# Designing a nanobody against RelE

The target is the bacterial addiction module toxin RelE.

Target sequence: MTNIKPSTYQIKLAATCKKSLKKLSDSDKEAFKIVVEKLINDEVLDAKYNDHRLIGNLKDFRECHIKPDLLLIYQKRADELVLYCLDVGSHSKLFGR

Starting nanobody, numbered sequentially along the chain: QVQLVESGGGLVQPGRSLRLSCAASGYKLDDDQLAWYRQAPGKQRELVASILVLELTLYADSVKGRFTISRDNGKNTVYLQMNSLKPEDTAVYYCNVGRKDYWGQGTQVTVSS

A model of the two together, with the target as the first chain:
């Protein structure tokens, strides 16, 4: 029996993520695109992206390092086939409150 | 009153190209996330291509390098250029504006010898 290829995830951006994405340089936007395309196609991220679960209030979210100081906070909702992007930015922007 | 109308589908031989159009009326395409989806018989609807904010485009692996999503704000239209078509691309293609309630009726693409 041939396996059916998995469906590609939809992308939803939180309002904060849309604002952050608009402010990124062209280089950072391209890096974001590369990682998000891997995620919507359900690829396992390479070790260099340091993809891991968050703790505390964000325990249902993951963080990956698009670049050493360009982080993506996201969640895969497999039951809805949605990749939810909460925010993107530097560590200090995302966590320096 | 918002309508999305897909067109450009048809029956084509493998390796050929088609260009799908999605004309919007009653609504001006702006910063909205735009997408093309497809659904083959017996399968779930899947994302094919999307334009996120600005000009950031994303593609499913199965179409990457062969399909191109674009838009023409002057014509209030979204396009999907489909090159090097394969039998597995056979499906009904739907466009979607970032609001989940706005879907077109679909256009059939059949790739067969």

All structures and binding outcomes here come from computation, not experiment.

## Round 1

Binder Asp31 forms a salt bridge with target Lys22, Leu54 grazes target Lys29, and Tyr59 grazes target Glu37 and Asn41. What follows from changing aspartate 31 to tyrosine, leucine 54 to threonine and tyrosine 59 to lysine?

Prediction: The variant underperforms the starting design in silico and cannot be placed reliably. Removing the salt bridge may contribute, but no substitution is isolated.

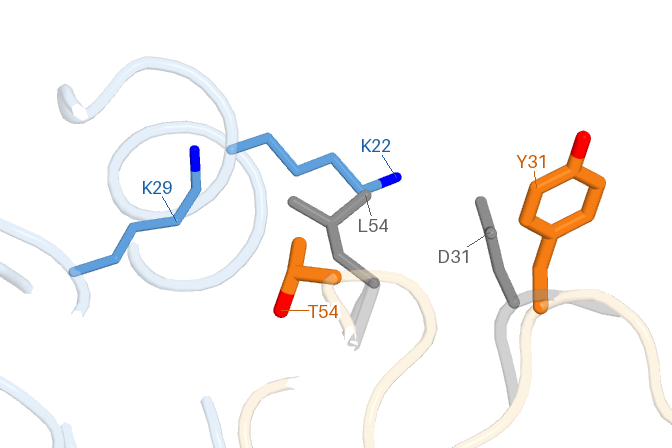
Leucine 54 to threonine and aspartate 31 to tyrosine, overlaid on the earlier pose near target Lys22 and Lys29, with old side chains gray, new ones orange and target residues blue. Here and below, any dashes link polar atoms that lie close in one sampled model; the text goes by what most predictions agree on, which may be fewer bonds.

## Round 2

In CDR1, binder Gln33 hydrogen-bonds to the backbone of target Ile11, while Tyr59 brushes target Glu37 and Asn41. How do glutamine 33 to leucine and tyrosine 59 to asparagine fare?

Prediction: This design is predicted to bind worse than the starting one, and its pose is uncertain. Leucine's side chain cannot make that hydrogen bond, though either substitution could be responsible.

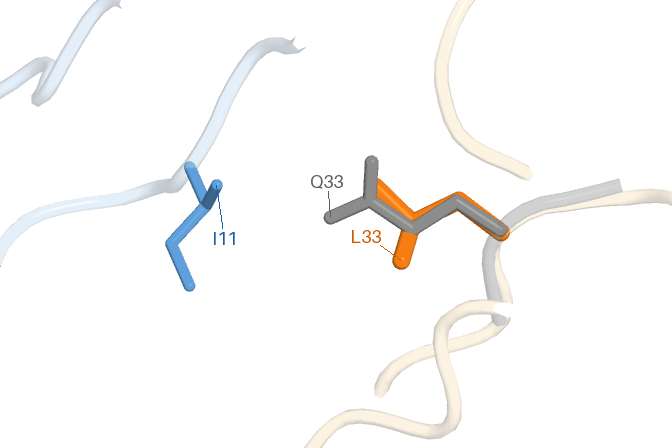
Glutamine 33 to leucine, overlaid on the earlier pose beside target Ile11.

## Round 3

Binder Arg99, in CDR3, has no consistent contact with the target. Does changing arginine 99 to glutamine matter?

Prediction: The variant is superior by the score and becomes the current lead. Gln99 skims target Leu13, Ala15 and Lys18. Binder Asp31 gains a salt bridge with Lys18 and Gln33 settles against Leu13, while Leu58 loses target Ile11. Removing a positive charge probably eases the approach to this lysine-rich surface.

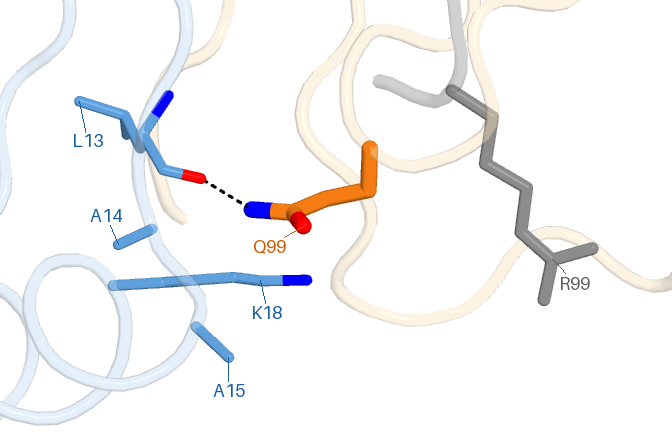
Arginine 99 to glutamine near target Leu13, Ala15 and Lys18, with the old binder overlaid on the new pose.

## Round 4

Binder Glu55, in CDR2, makes no lasting contact, and Gln99 skims target Leu13, Ala15 and Lys18. What happens with glutamate 55 to tyrosine and glutamine 99 to arginine?

Prediction: The pair underperforms the current lead in silico, with no dependable pose. Both substitutions make the binder more positive, which plausibly suits the target's lysines poorly.

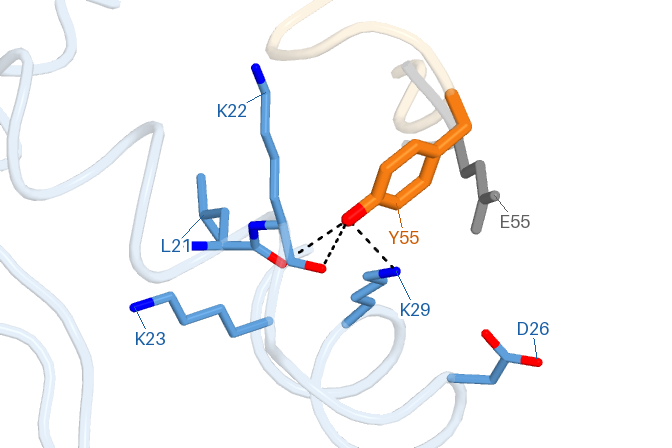
Glutamate 55 to tyrosine near target Lys22, Asp26 and Lys29.

## Round 5

Binder Gln33 lies against target Leu13 and hydrogen-bonds to the Ile11 and Leu13 backbone. Binder Thr57 makes a backbone hydrogen bond with target Lys33. What about glutamine 33 to tryptophan and threonine 57 to tryptophan?

Prediction: Much worse binding is predicted, and no trustworthy pose emerges. One or both large rings may crowd these close backbone approaches.

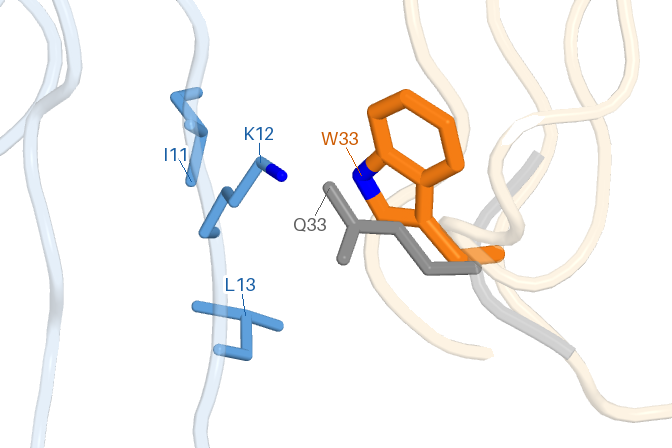
Glutamine 33 to tryptophan beside target Ile11, Lys12 and Leu13.

## Round 6

In CDR2, binder Leu56 rests against Lys29, Phe32 and Lys33 on a target helix. How does leucine 56 to tyrosine compare?

Prediction: It is far inferior by the score, and its placement is unreliable. A long, rigid aromatic side chain probably fits this patch less well than a compact aliphatic one.

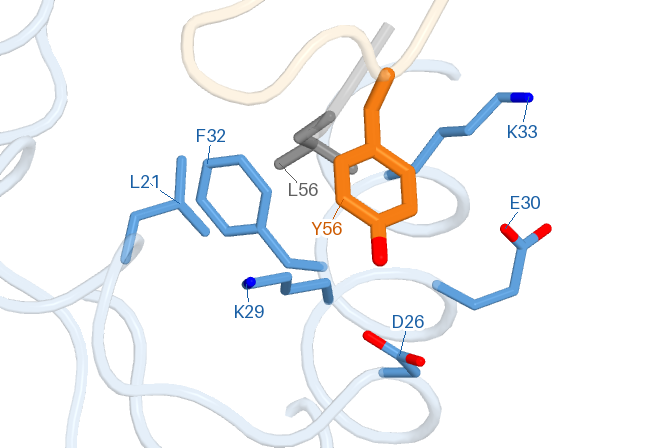
Leucine 56 to tyrosine near target Lys29, Phe32 and Lys33.

## Round 7

Binder Val53 contacts target Lys18, Leu21 and Lys22, and Leu56 contacts target Lys29, Phe32 and Lys33. What comes of valine 53 to isoleucine with leucine 56 to lysine?

Prediction: The design underperforms heavily in silico and lacks a credible pose. Repulsion between binder Lys56 and the target's lysines is plausible, although added bulk at 53 could also matter.

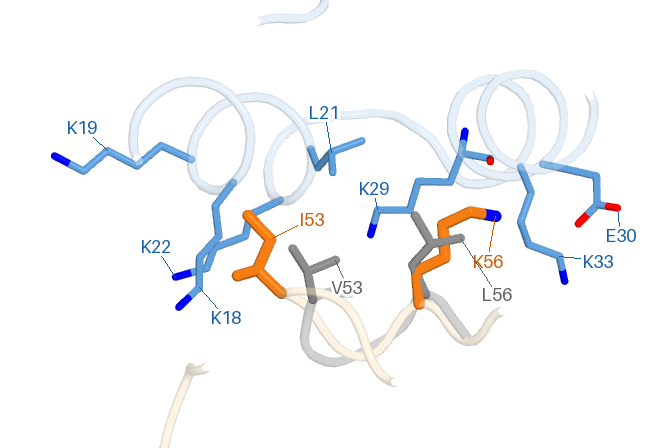
Valine 53 to isoleucine and leucine 56 to lysine, overlaid on the earlier pose near target Leu21, Lys22, Lys29 and Lys33.

## Round 8

Neither binder Leu54 in CDR2 nor Gly98 in CDR3 holds a stable contact in the current lead. What do leucine 54 to isoleucine and glycine 98 to valine do?

Prediction: This variant is predicted to bind much better and takes the lead. The pose shifts, with Ile54 nestling against target Leu21, Lys22 and Lys29, and Val98 against target Gln10 and Lys12. Binder Gln33 and Tyr37 gain hydrogen bonds to Gln10, while Gln33 releases Leu13. Both new side chains probably bury nonpolar surface, including the lysines' hydrocarbon stems, but their shares are not separated.

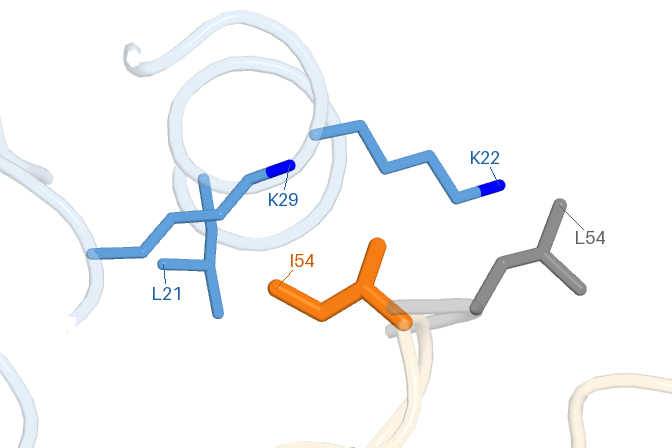
Leucine 54 to isoleucine among target Leu21, Lys22 and Lys29.

## Round 9

Binder Leu56 now touches target Phe32 and Lys33, and Tyr59 makes backbone hydrogen bonds with target Glu37 and Asn41. How do leucine 56 to arginine and tyrosine 59 to glutamate fare?

Prediction: They are far inferior to the current lead by the score, leaving the pose unresolved. Each may bring like charges together: binder Arg56 with target Lys33, and binder Glu59 with target Glu37.

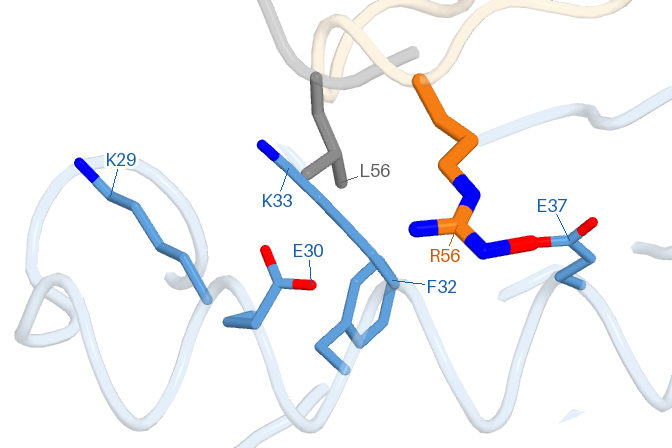
Leucine 56 to arginine near target Lys29, Phe32 and Lys33.

## Round 10

Binder Ile54 meets target Leu21, Lys22 and Lys29, while Tyr59 bonds through its backbone to target Glu37 and Asn41. What is the effect of isoleucine 54 to leucine and tyrosine 59 to phenylalanine?

Prediction: The variant is predicted to bind worse. Phe59 keeps the backbone bonds, but Leu54 no longer reaches Leu21. Isoleucine's branching may fit better here, though the missing tyrosine hydroxyl could also count.

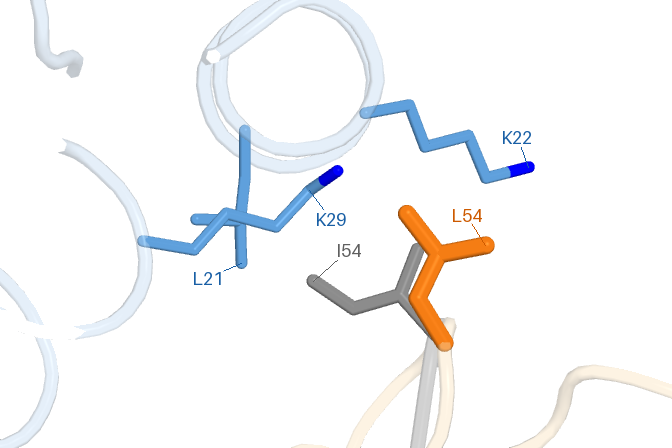
Isoleucine 54 to leucine beside target Leu21, Lys22 and Lys29.

## Round 11

Binder Leu58 sits among target Ile11, Lys33, Val36 and Glu37, next to Tyr59 and its backbone bonds to target Glu37 and Asn41. What follows from leucine 58 to valine and tyrosine 59 to tryptophan?

Prediction: In silico, the pair underperforms by a wide margin. The pose moves: Val58 contacts only target Ile11 and Ile40, and Trp59 loses its bonds and just brushes target Thr8. Binder Thr57 also loses its bond to Lys33. A shorter anchor beside a bulkier ring may dislodge this stretch of CDR2.

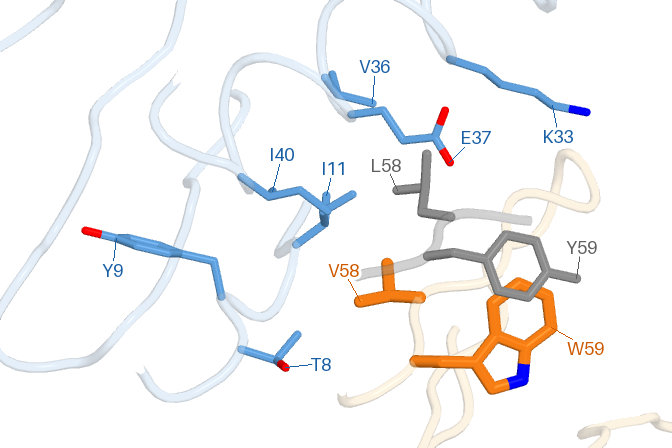
Leucine 58 to valine and tyrosine 59 to tryptophan near target Thr8, Ile11, Val36 and Ile40.

## Round 12

Binder Leu58 bridges Ile11 on a target strand and Lys33, Val36 and Glu37 on a helix. What about leucine 58 to isoleucine alone?

Prediction: Binding is predicted to be much worse. Ile58 trades Val36 for target Ile40, and binder Lys64 stops resting against Glu37. As the two side chains are isomers, this site appears to select for shape.

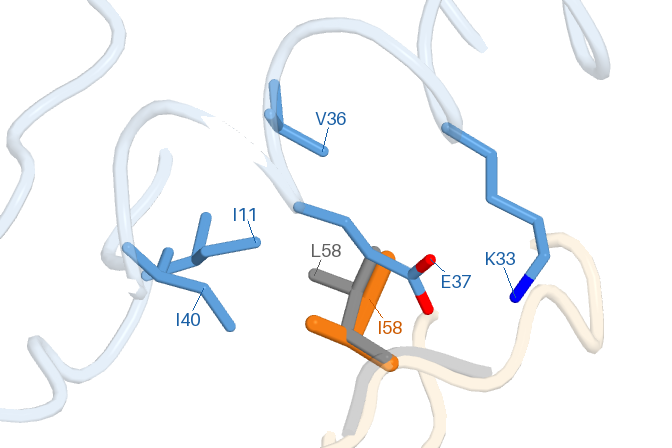
Leucine 58 to isoleucine among target Ile11, Lys33, Val36, Glu37 and Ile40.

## Round 13

Binder Tyr59 hydrogen-bonds to target Glu37 and Asn41 through its backbone. How does tyrosine 59 to leucine compare?

Prediction: It is inferior by the score. Both bonds survive, so the contacts do not explain the loss.

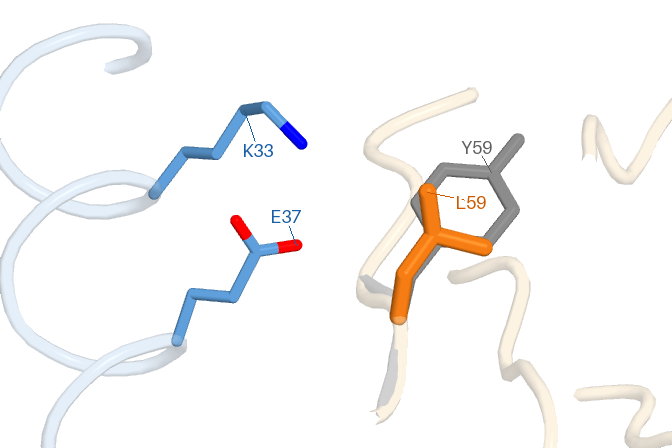
Tyrosine 59 to leucine near target Lys33 and Glu37.

## Round 14

Binder Thr57 makes a backbone hydrogen bond with target Lys33. What does threonine 57 to alanine do?

Prediction: The variant underperforms the current lead in silico. Ala57 keeps the bond, and the contacts offer no clear cause.

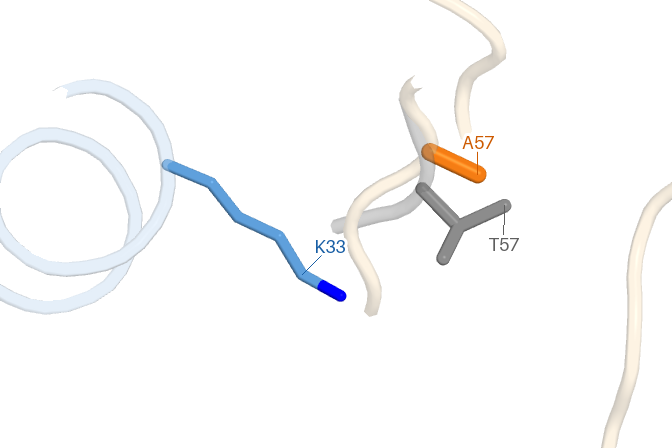
Threonine 57 to alanine beside target Lys33.

## Round 15

Binder Gln33 hydrogen-bonds to target Gln10 and the Ile11 backbone, and Thr57 has its backbone bond with target Lys33. What happens when glutamine 33 to valine accompanies threonine 57 to alanine?

Prediction: The pair is predicted to bind better and becomes the current lead. Val33 tucks against target Leu13, while Ala57 only grazes Lys33 and Glu37. Binder Gln99 gains contact with target Lys12 and a hydrogen bond to the Leu13 backbone. Since Ala57 alone was unfavorable, Val33 probably drives the gain, perhaps through a compact hydrophobic fit that lets Gln99 approach.

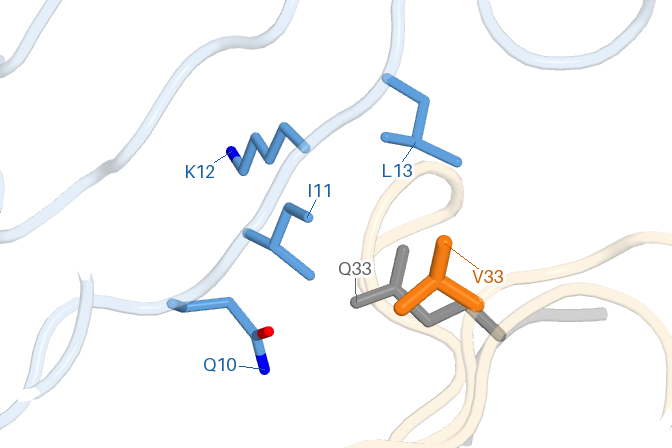
Glutamine 33 to valine beside target Gln10, Ile11 and Leu13.

## Round 16

Binder Leu34 and Glu55 have no persistent target contacts, and Leu56 touches target Phe32 and Lys33. How do leucine 34 to valine, glutamate 55 to aspartate and leucine 56 to valine fare?

Prediction: The trio outperforms the current lead in silico and replaces it. Val34 and Asp55 still hold no steady contacts, and Val56 keeps only Lys33. Binder Leu52 picks up Phe32, while Val53 and the Asp31 backbone engage target Lys18, although Gln99 loses Lys12. Shorter side chains may let the loops settle closer, but none can be credited individually.

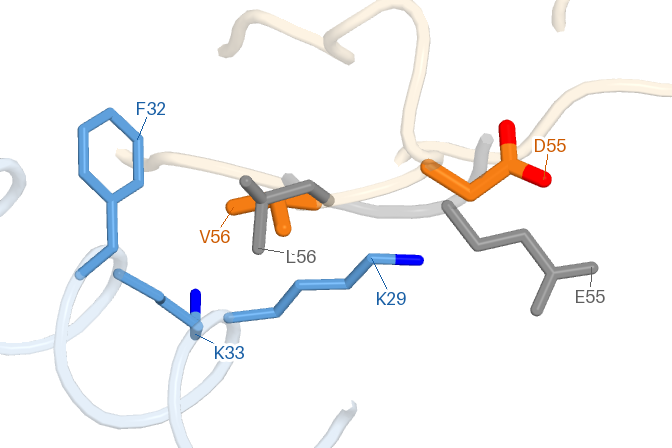
Leucine 56 to valine and glutamate 55 to aspartate near target Lys29, Phe32 and Lys33.

## Round 17

Binder Ser50, in CDR2, hydrogen-bonds to target Gln10. What results from serine 50 to proline?

Prediction: The design is far inferior by the score. Pro50 loses that bond and only skims target Ile11. Despite some new contacts elsewhere, binder Asp31 loses its bonds to Lys18, and Leu47 leaves Gln10. Proline lacks a hydroxyl and may also distort the binder's backbone.

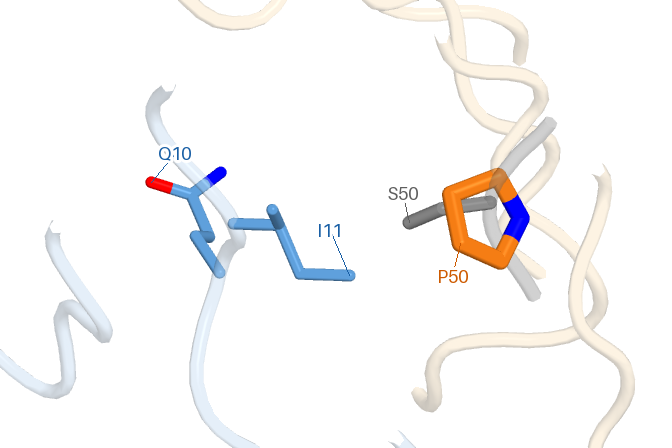
Serine 50 to proline beside target Gln10 and Ile11.

## Round 18

Binder Ala35, in CDR1, grazes target Gln10, and Val98 lies against target Gln10 and Lys12. What about alanine 35 to threonine with valine 98 to serine?

Prediction: Worse binding is predicted. Thr35 makes no steady contact, and Ser98 hydrogen-bonds to Gln10 but loses Lys12. Binder Ser50 also gives up its bond to Gln10, so the new bond may merely replace an old one while nonpolar contact shrinks.

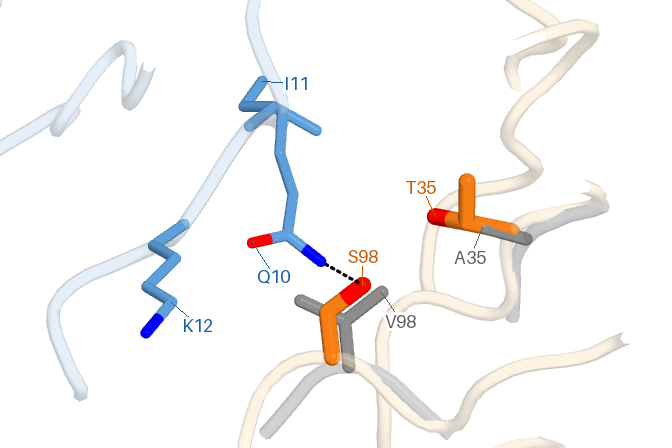
Valine 98 to serine and alanine 35 to threonine near target Gln10 and Lys12.

## The final design

The best design overall comes from round 16. It carries Val33, Val34, Ile54, Asp55, Val56, Ala57, Val98 and Gln99, has a confidently modelled interface, and is predicted to bind much better than the starting nanobody.

Final sequence: QVQLVESGGGLVQPGRSLRLSCAASGYKLDDDVVAWYRQAPGKQRELVASILVIDVALYADSVKGRFTISRDNGKNTVYLQMNSLKPEDTAVYYCNVVQKDYWGQGTQVTVSS

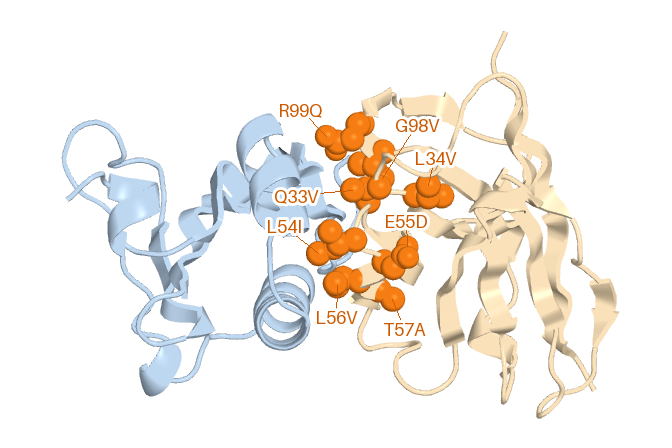
The final complex, with the target pale blue, the binder pale orange and side chains that differ from the start as orange spheres.

## What RelE wants from a binder

The predictions favor compact aliphatic side chains of the right shape. Along the target's helices, binder Val53 and Ile54 cover the patch around Leu21 and Lys22, and Val56 meets Lys33. Binder Leu52 and Leu58 link target Ile11 to Phe32 and Val36, respectively, and even isoleucine is a poor replacement at 58. Along the target's strand, binder Val33 meets Leu13, and Val98 covers Gln10 and Lys12.

The favored polar contacts surround this core. Binder Asp31 pairs with target Lys18 and Lys22, and binder Lys64 with target Glu37. Binder Tyr37 and Ser50 hydrogen-bond to target Gln10, and neutral Gln99 to the Leu13 backbone. Binder Ala57 and Tyr59 add backbone bonds along the helix, and no design that replaces Tyr59 improves the score.

The predictions disfavor tyrosine at binder position 56, proline at 50 and arginine at 99. Positive charge at 56 and tryptophan at 33, 57 or 59 also look unfavorable, although these appear only alongside other substitutions.